# Reading a nanobody interface on a LytTR family protein

The target is a LytTR family DNA-binding domain-containing protein from Burkholderiales: MPAHLVIADRDQTHVVRCADIEWLEAADNYVNIHLPGRSLLMRRTLAALLKDLGPAMVRTHRGAAVALGAVVAVRARAKGDATVILRSGAEVPCSRQHRAALIQSLQS

The starting binder is a nanobody: QVQLVESGGGLVQPGGRLRLSCAASGFIFSRFVMQWYRQSPGTERELVAAILPGNIEPDYGDSVKGRFTISRDNAKTTVYLEMNSLKPEDTATYYCSASRLGSSYWGRGTQVTVSS

The two are predicted to dock like this:
């Protein structure tokens, strides 16, 4: 897992500490990278970014993944879905298809 | 109902300017990444610009950098595209898009034609 992501823009380069990433959100051709107090857009698929970041990040939804170190609770919802509560207070959806893998990752 | 309604398109001469607007309703606007795409007949949709909630960190397609500016007004639930120094190559249908959690909503588009 890299220590940093580098997001090059024509006018500036953003350097993101991978340990600061709280959660990731797919937004069409972008991933919205959620950090403490801010966000950044990266032109990448969620799947490709997760491969780069490795097992510290776990997919919870077709459009979302969370940093395991940021999770404080997993609250059950209807039909087997869940809500992941992060240390910042953010609430991220977890679909039933991803819930078991999320819980297993949290237990390791 | 989610709605995205583009406006402000039209016919303009090369070197001209236009401002597109996209009025949004039916979702929590401040949580969505807003985008402009364009498409000419026979081509794939091309990213023009994207903007995070809070009017920070806009991104632009290479062909429009320095000429186009995306902005958003969360109080009016509206995203804008200011287009300067327009070229015939900018002729396309321009679409507004809103994205969150892997889902995208699209407007019907507004036509921009740049011609002498």
């Amino acid at each position: 897992m890299p220590a940093h992501l580098v997001i090059a823009d024509r006018d500036q380069t953003h350097v993101v500490r991978c340990a600061d990433i709280e959660w990731l959100e797919a937004a069409d051709n972008y991933v919205n990278i959620h950090l403490p107090g801010r966000s950044l857009l990266m032109r990448r698929t969620l799947a490709a970014l997760l491969k780069d970041l490795g097992p510290a990040m776990v997919r919870t939804h077709r459009g979302a993944a969370v940093a395991l170190g940021a999770v404080v609770a997993v609250r059950a919802r209807a039909k087997g879905d869940a809500t992941v509560i992060l240390r910042s207070g953010a609430e991220v959806p977890c679909s039933r298809q991803h819930r078991a893998a999320l819980i297993q990752s949290l237990q390791s | 109902q989610v709605q995205l309604v583009e406006s402000g398109g039209g016919l303009v001469q090369p070197g001209g300017r236009l401002r597109l607007s996209c009025a949004a309703s039916g979702f929590i606007f401040s949580r969505f990444v807003m985008q402009w795409y364009r498409q000419s007949p026979g081509t794939e949709r091309e990213l023009v610009a994207a903007i995070l909630p809070g009017n920070i960190e806009p991104d632009y397609g290479d062909s429009v950098k320095g000429r186009f500016t995306i902005s958003r007004d969360n109080a009016k639930t509206t995203v804008y595209l200011e287009m300067n120094s327009l070229k015939p190559e900018d002729t396309a249908t321009y679409y507004c898009s809103a994205s969150r959690l892997g889902s995208s909503y699209w407007g019907r588009g507004t036509q921009v034609t740049v011609s002498s």

The site spans target strands carrying W23, E25 to A27, Y30 and R38 to R43, and loops carrying D9, D28, N29 and R62. The binder's CDR2 lies against Y30 and S39 to R43, while CDR3 meets W23 to A27, R62 and P93.

Numbering is sequential along each chain rather than by an antibody scheme, and names like Y30 belong to the target unless marked as the binder's. All structures and outcomes are computed, with no experimental check. Each variant is compared with the baseline, the best design so far.

## L to F at position 101

True or false: L to F at position 101 would favor binding. False; it is predicted to disfavor it. This CDR3 side chain still rests on W23, E25 and P93, but its backbone loses the hydrogen bond to the A26 backbone. The ring may displace the loop.

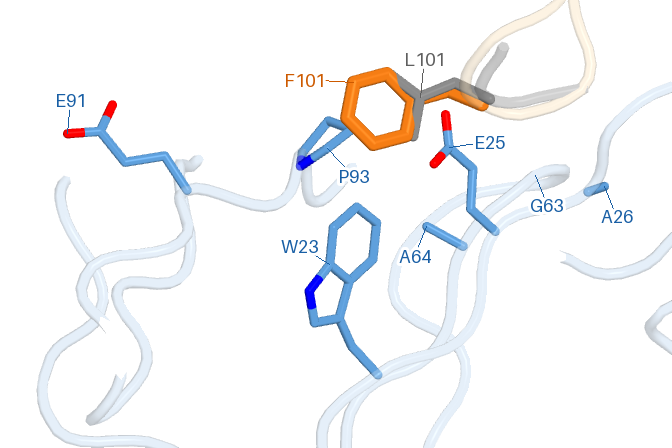
L to F at position 101 near W23, E25 and P93, with the old side chain gray, the new one orange and target residues blue. Here and below, any dashes link polar atoms that lie close in one sampled model; only those that persist from model to model count as bonds in the text.

## L to Y at position 101, S to E at position 103

How do these CDR3 substitutions change affinity? They probably lower it, by prediction. Glutamate turns a hydrogen bond with R62 into a salt bridge, but tyrosine, like phenylalanine, gives up the A26 backbone bond, which may matter more.

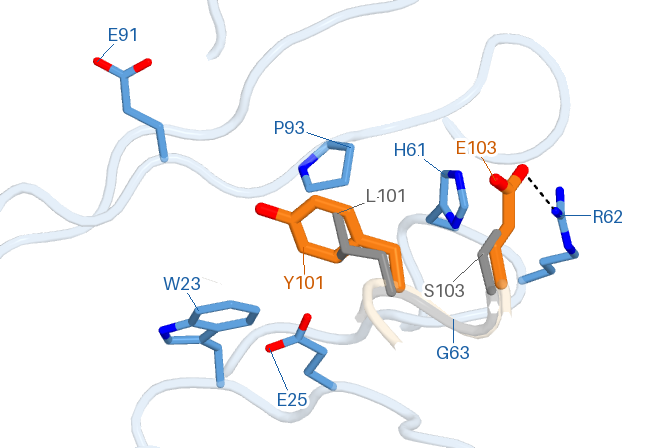
L to Y at position 101 and S to E at position 103, with W23, E25 and R62.

## L to S at position 52, G to D at position 54

Does this CDR2 pair reduce affinity? No, predicted affinity increases. Serine keeps leucine's contact with L41 while releasing S39 and L40, aspartate grazes R38 and S39, and binder V33 gains N32. Less bulk may let the loop settle, though neither substitution is tested alone. Both enter the baseline.

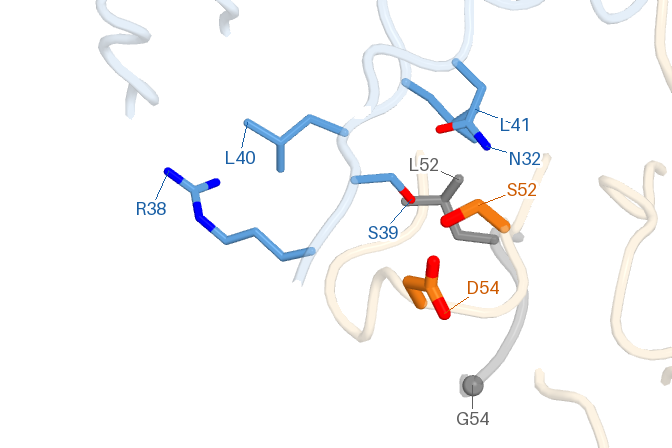
L to S at position 52 and G to D at position 54, beside R38 to L41.

## S to Y at position 97

True or false: tyrosine at this CDR3 position would favor binding. False; predicted binding is much weaker. The ring presses on D28, which serine only brushes, while binder L101 loses W23 and its hydrogen bond to E25. The bulk may push CDR3 out of place.

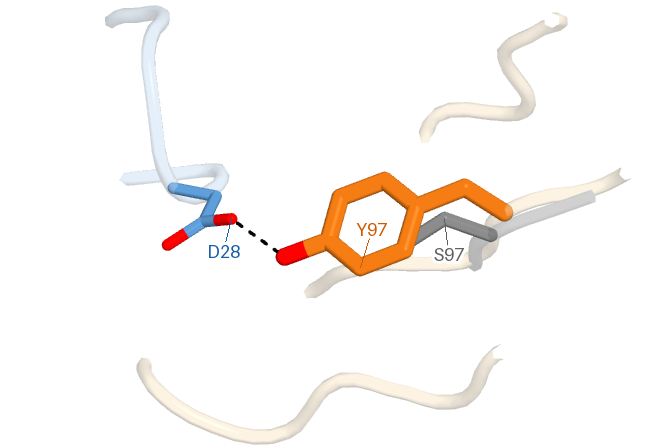
S to Y at position 97, next to D28.

## L to G at position 101

How does glycine here change affinity? Predicted affinity falls sharply, and no reliable pose emerges. Glycine has no side chain to cover W23, E25 and P93, so the loop plausibly loses its anchor.

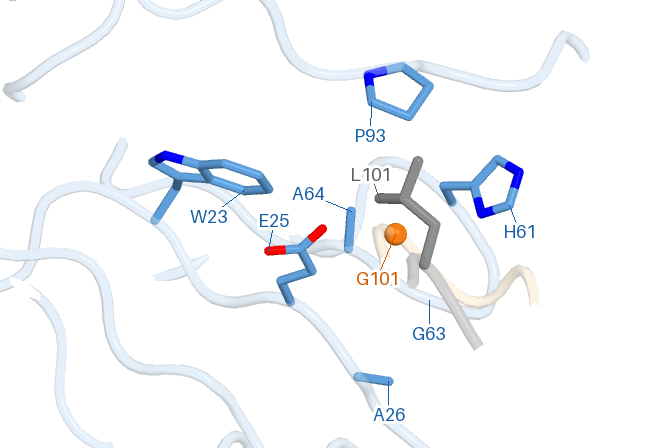
L to G at position 101, facing W23, E25 and P93.

## G to E at position 102, S to N at position 104

Do these CDR3 substitutions reduce affinity? Yes, computed affinity decreases. Glutamate forms a salt bridge with R62, but glycine's backbone bonds to A26 and R62 disappear, as does the bond from binder S103 to R62. Asparagine, like serine, only skims D28. The new charge pair apparently cannot repay those losses.

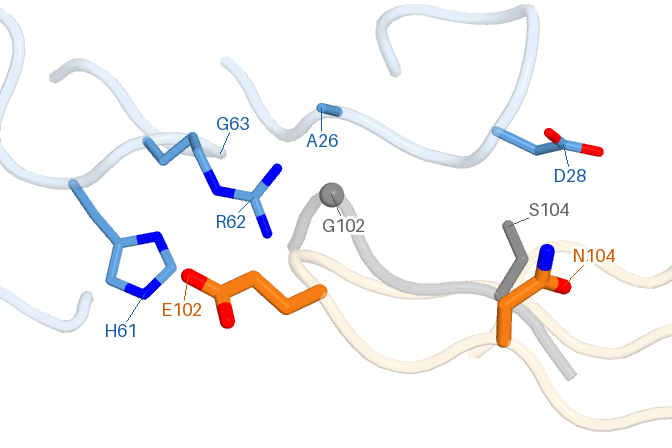
G to E at position 102 and S to N at position 104, with A26, D28 and R62.

## E to S at position 57

True or false: serine at this CDR2 position would favor binding. True, as modelled. Glutamate sits near another negative charge, D9, whereas serine lies against L40 and L41 and hydrogen bonds to the L41 backbone. Both the relieved repulsion and the new bond likely help. Serine joins the baseline.

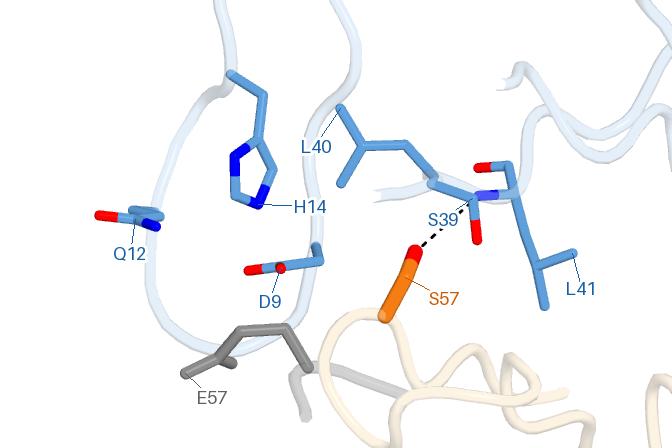
E to S at position 57, among D9, L40 and L41.

## S to Y at position 52, G to A at position 102

How does this pair change affinity? The prediction is a steep drop, with no dependable pose. Tyrosine may crowd L41, or alanine may disturb the backbone bonds to A26 and R62, but their effects cannot be separated.

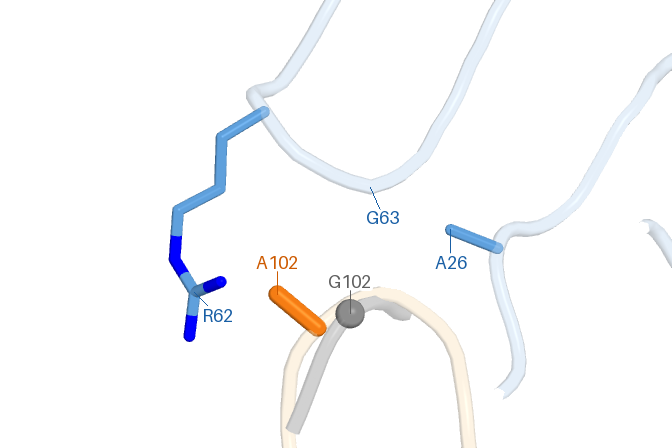
G to A at position 102 near A26 and R62, with the variant laid onto the earlier design's pose.

## G to K at position 102

Does lysine here reduce affinity? No, predicted affinity holds about steady. The backbone bonds to A26 and R62 survive and lysine adds packing against both, though binder L101 loses W23. Glycine stays, but a side chain seems tolerable if those bonds persist.

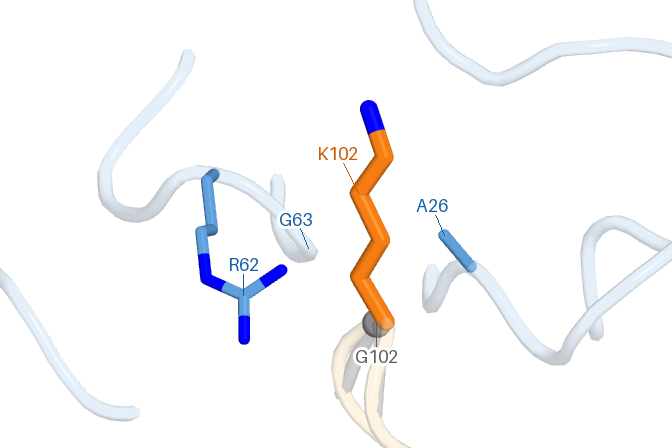
G to K at position 102, beside A26 and R62.

## I to M at position 51, S to Q at position 52

True or false: this CDR2 pair would favor binding. False; it is predicted to disfavor it strongly. Both positions leave L41, and glutamine reaches N32 and S39 instead. The pose shifts and binder V33 loses A27, N32 and L41, perhaps because the longer side chain at position 52 needs room.

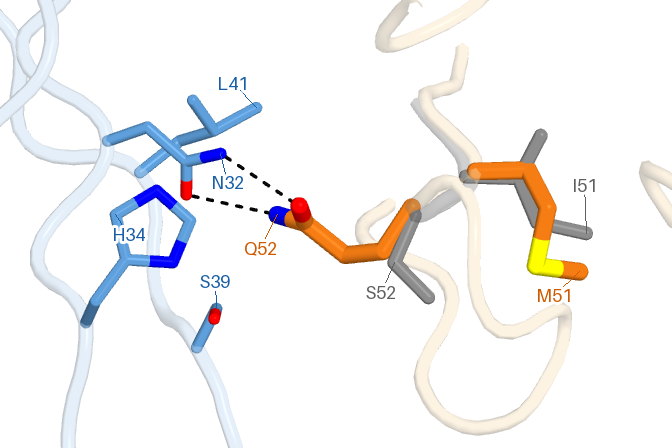
S to Q at position 52 and I to M at position 51 near N32, S39 and L41, with the old binder laid onto the new pose.

## S to N at position 52, G to P at position 102

How do these substitutions change affinity? They lower it greatly in the prediction. Asparagine keeps L41 and adds hydrogen bonds to S39, but binder S57 loses its bond to L41. Proline, which has no backbone NH, loses the bonds to A26 and R62, and binder L101 also lets go of A26. Either substitution could be costly.

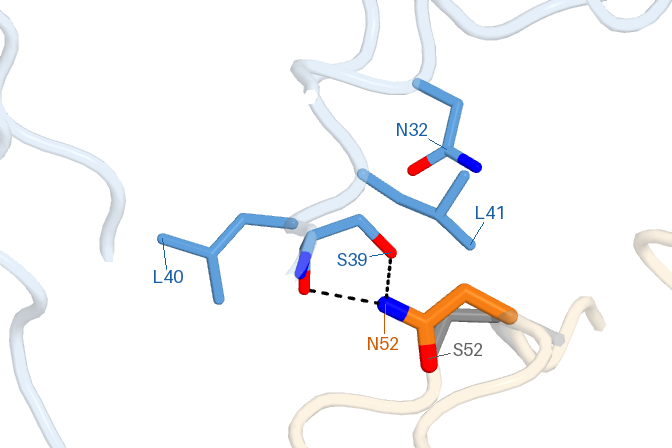
S to N at position 52, with S39 and L41.

## D to I at position 59, S to Y at position 99

Does this pair reduce affinity? Yes, modelled affinity decreases. In CDR2, isoleucine touches Y30, L41 and R43 but cannot reproduce aspartate's hydrogen bond to Y30 or salt bridge with R43. In CDR3, tyrosine keeps A27 and adds a bond to the A26 backbone, apparently without compensating.

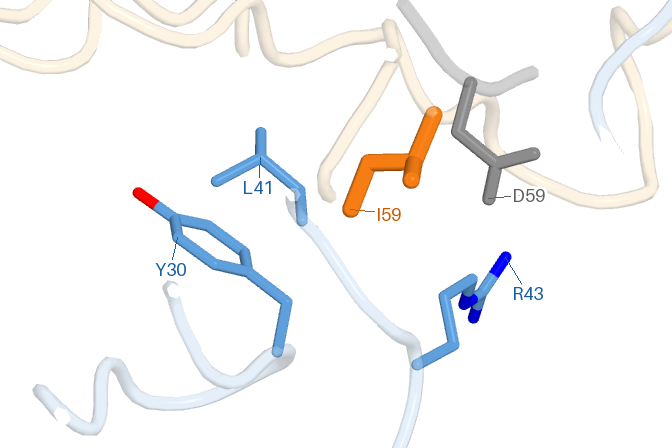
D to I at position 59, among Y30, L41 and R43.

## I to Q at position 51, D to F at position 59

True or false: these CDR2 substitutions would favor binding. False; expected binding weakens greatly. Glutamine grazes L41 as isoleucine does, while phenylalanine leaves Y30 and scarcely reaches R43. Binder S57 and Y60 also lose their bonds to L41 and R43, suggesting that this whole stretch loosens.

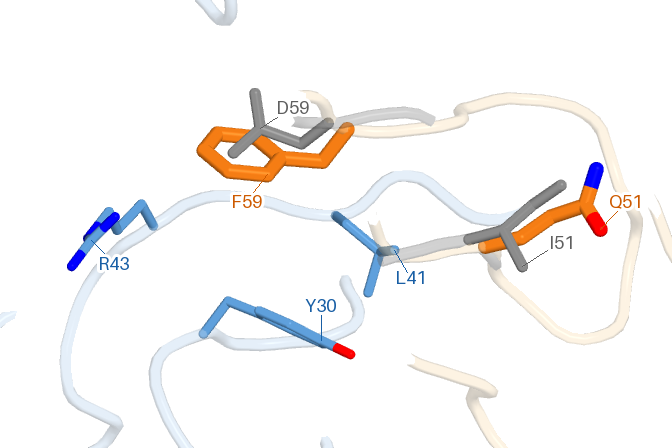
D to F at position 59 and I to Q at position 51, with Y30, L41 and R43.

## I to M at position 56, G to P at position 102

How does this pair change affinity? Computed affinity drops steeply. In CDR2, methionine's contacts are as faint as isoleucine's. Proline makes no stable contact, and binder L101 slides from W23, A26 and P93 toward G63 and A64. A similar slide in the earlier proline variant makes proline the likelier cause.

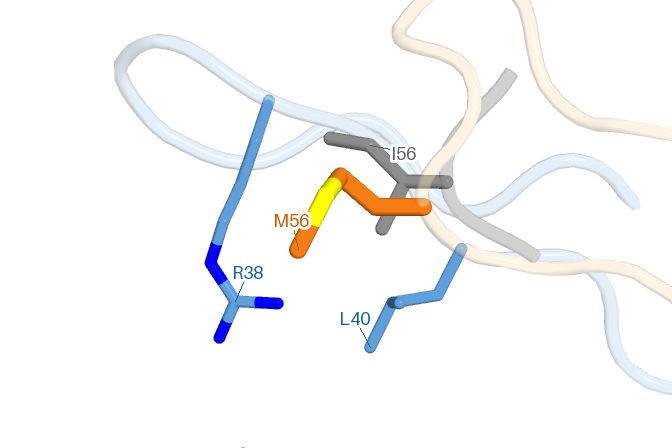
I to M at position 56, near R38 and L40.

## D to E at position 59, S to Q at position 104

Do these substitutions reduce affinity? Yes, predicted affinity decreases sharply. Glutamine gains a hydrogen bond to D28, but the longer glutamate loses the Y30 bond and R43 salt bridge and approaches the negative D9. Reach seems to matter here as well as charge.

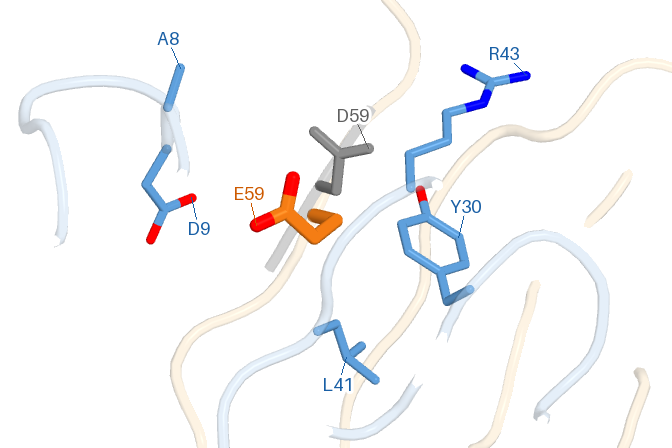
D to E at position 59, with D9, Y30 and R43.

## P to T at position 58, S to T at position 104

True or false: these threonines would favor binding. True, according to the prediction. Position 58 in CDR2 only grazes D9 before and after, as position 104 does D28, so the contacts do not explain the gain. Both pass into the baseline.

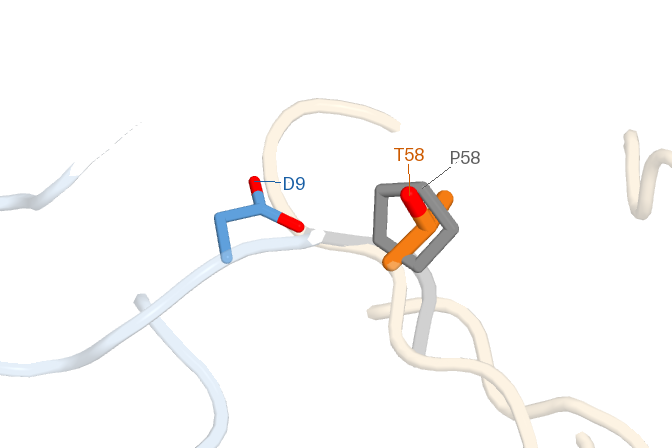
P to T at position 58, near D9.

## R to Y at position 31

How does this CDR1 substitution change affinity? The prediction leaves it about unchanged. Arginine only brushes E25 and tyrosine makes no lasting contact, so little seems at stake. The baseline keeps arginine.

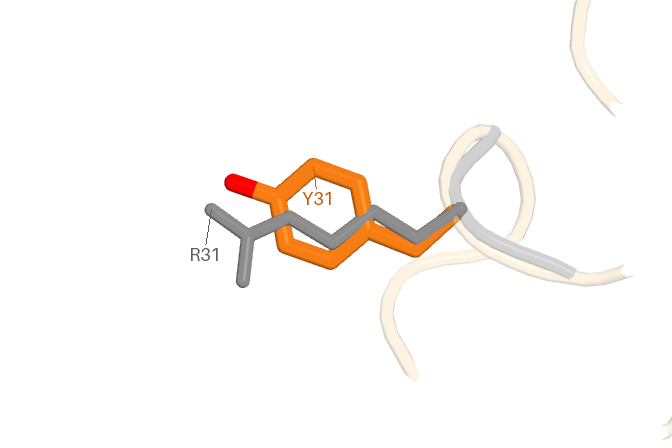
R to Y at position 31, with no target residue close enough to be drawn.

## L to K at position 101, S to E at position 103

Does this pair reduce affinity? Yes, expected affinity decreases. Lysine covers leucine's patch and bonds to the E91 backbone, but loses the A26 bond, as the aromatic residues do. Glutamate this time misses R62, forfeiting serine's hydrogen bond. Both losses may contribute.

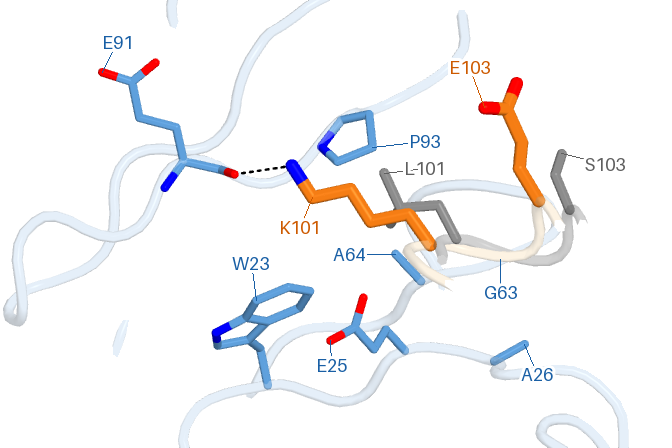
L to K at position 101 and S to E at position 103, with W23, A26, E91 and P93.

## S to R at position 57, S to A at position 99

True or false: this pair would favor binding. False; it is predicted to disfavor it. Arginine forms a salt bridge with D9 but abandons L41 and its backbone, while alanine keeps A27 and adds D28. Serine's close fit may be worth more than an opposite charge.

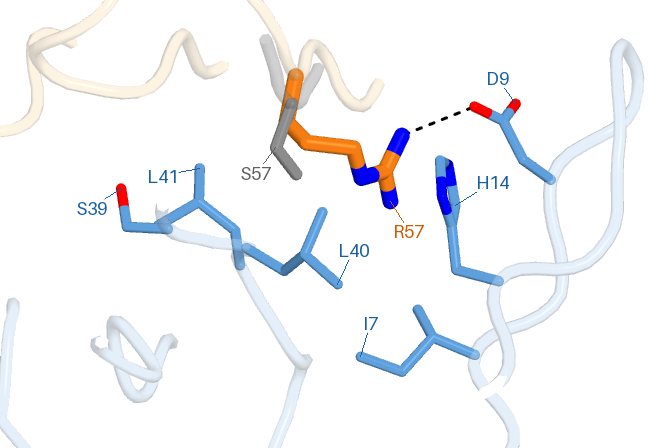
S to R at position 57, among D9, L40 and L41.

## What this target wants

The best design overall carries S at positions 52 and 57, D at position 54, and T at positions 58 and 104: QVQLVESGGGLVQPGGRLRLSCAASGFIFSRFVMQWYRQSPGTERELVAAISPDNISTDYGDSVKGRFTISRDNAKTTVYLEMNSLKPEDTATYYCSASRLGSTYWGRGTQVTVSS

Its modelled interface is confident, and it is predicted to bind far better than the start.

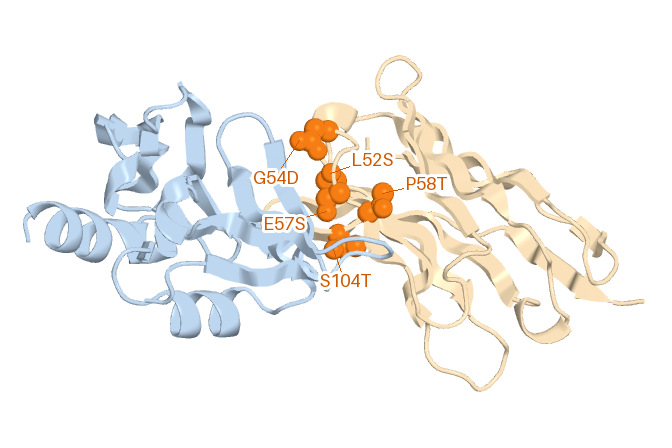
The final complex, with the target pale blue, the binder pale orange and side chains that differ from the start as orange spheres.

In CDR3, the predictions favor leucine at position 101, covering W23, E25 and P93 while its backbone pairs with A26. Position 102 needs to keep its backbone bonds to A26 and R62, as glycine and lysine do. Binder R100 and S103 flank them, holding E25 and R62.

In CDR2, the predictions favor small serines at positions 52 and 57 against L41, and a short aspartate at position 59 linking Y30 and R43. Binder V33, Y37, L47 and A50, never varied, complete the surface over A27 to N32.

They disfavor proline at position 102, tyrosine at position 97, a negative charge beside D9 and, less certainly, bulk at position 52. Above all, they disfavor buying a new salt bridge or extra packing at the price of a hydrogen bond to the target's backbone.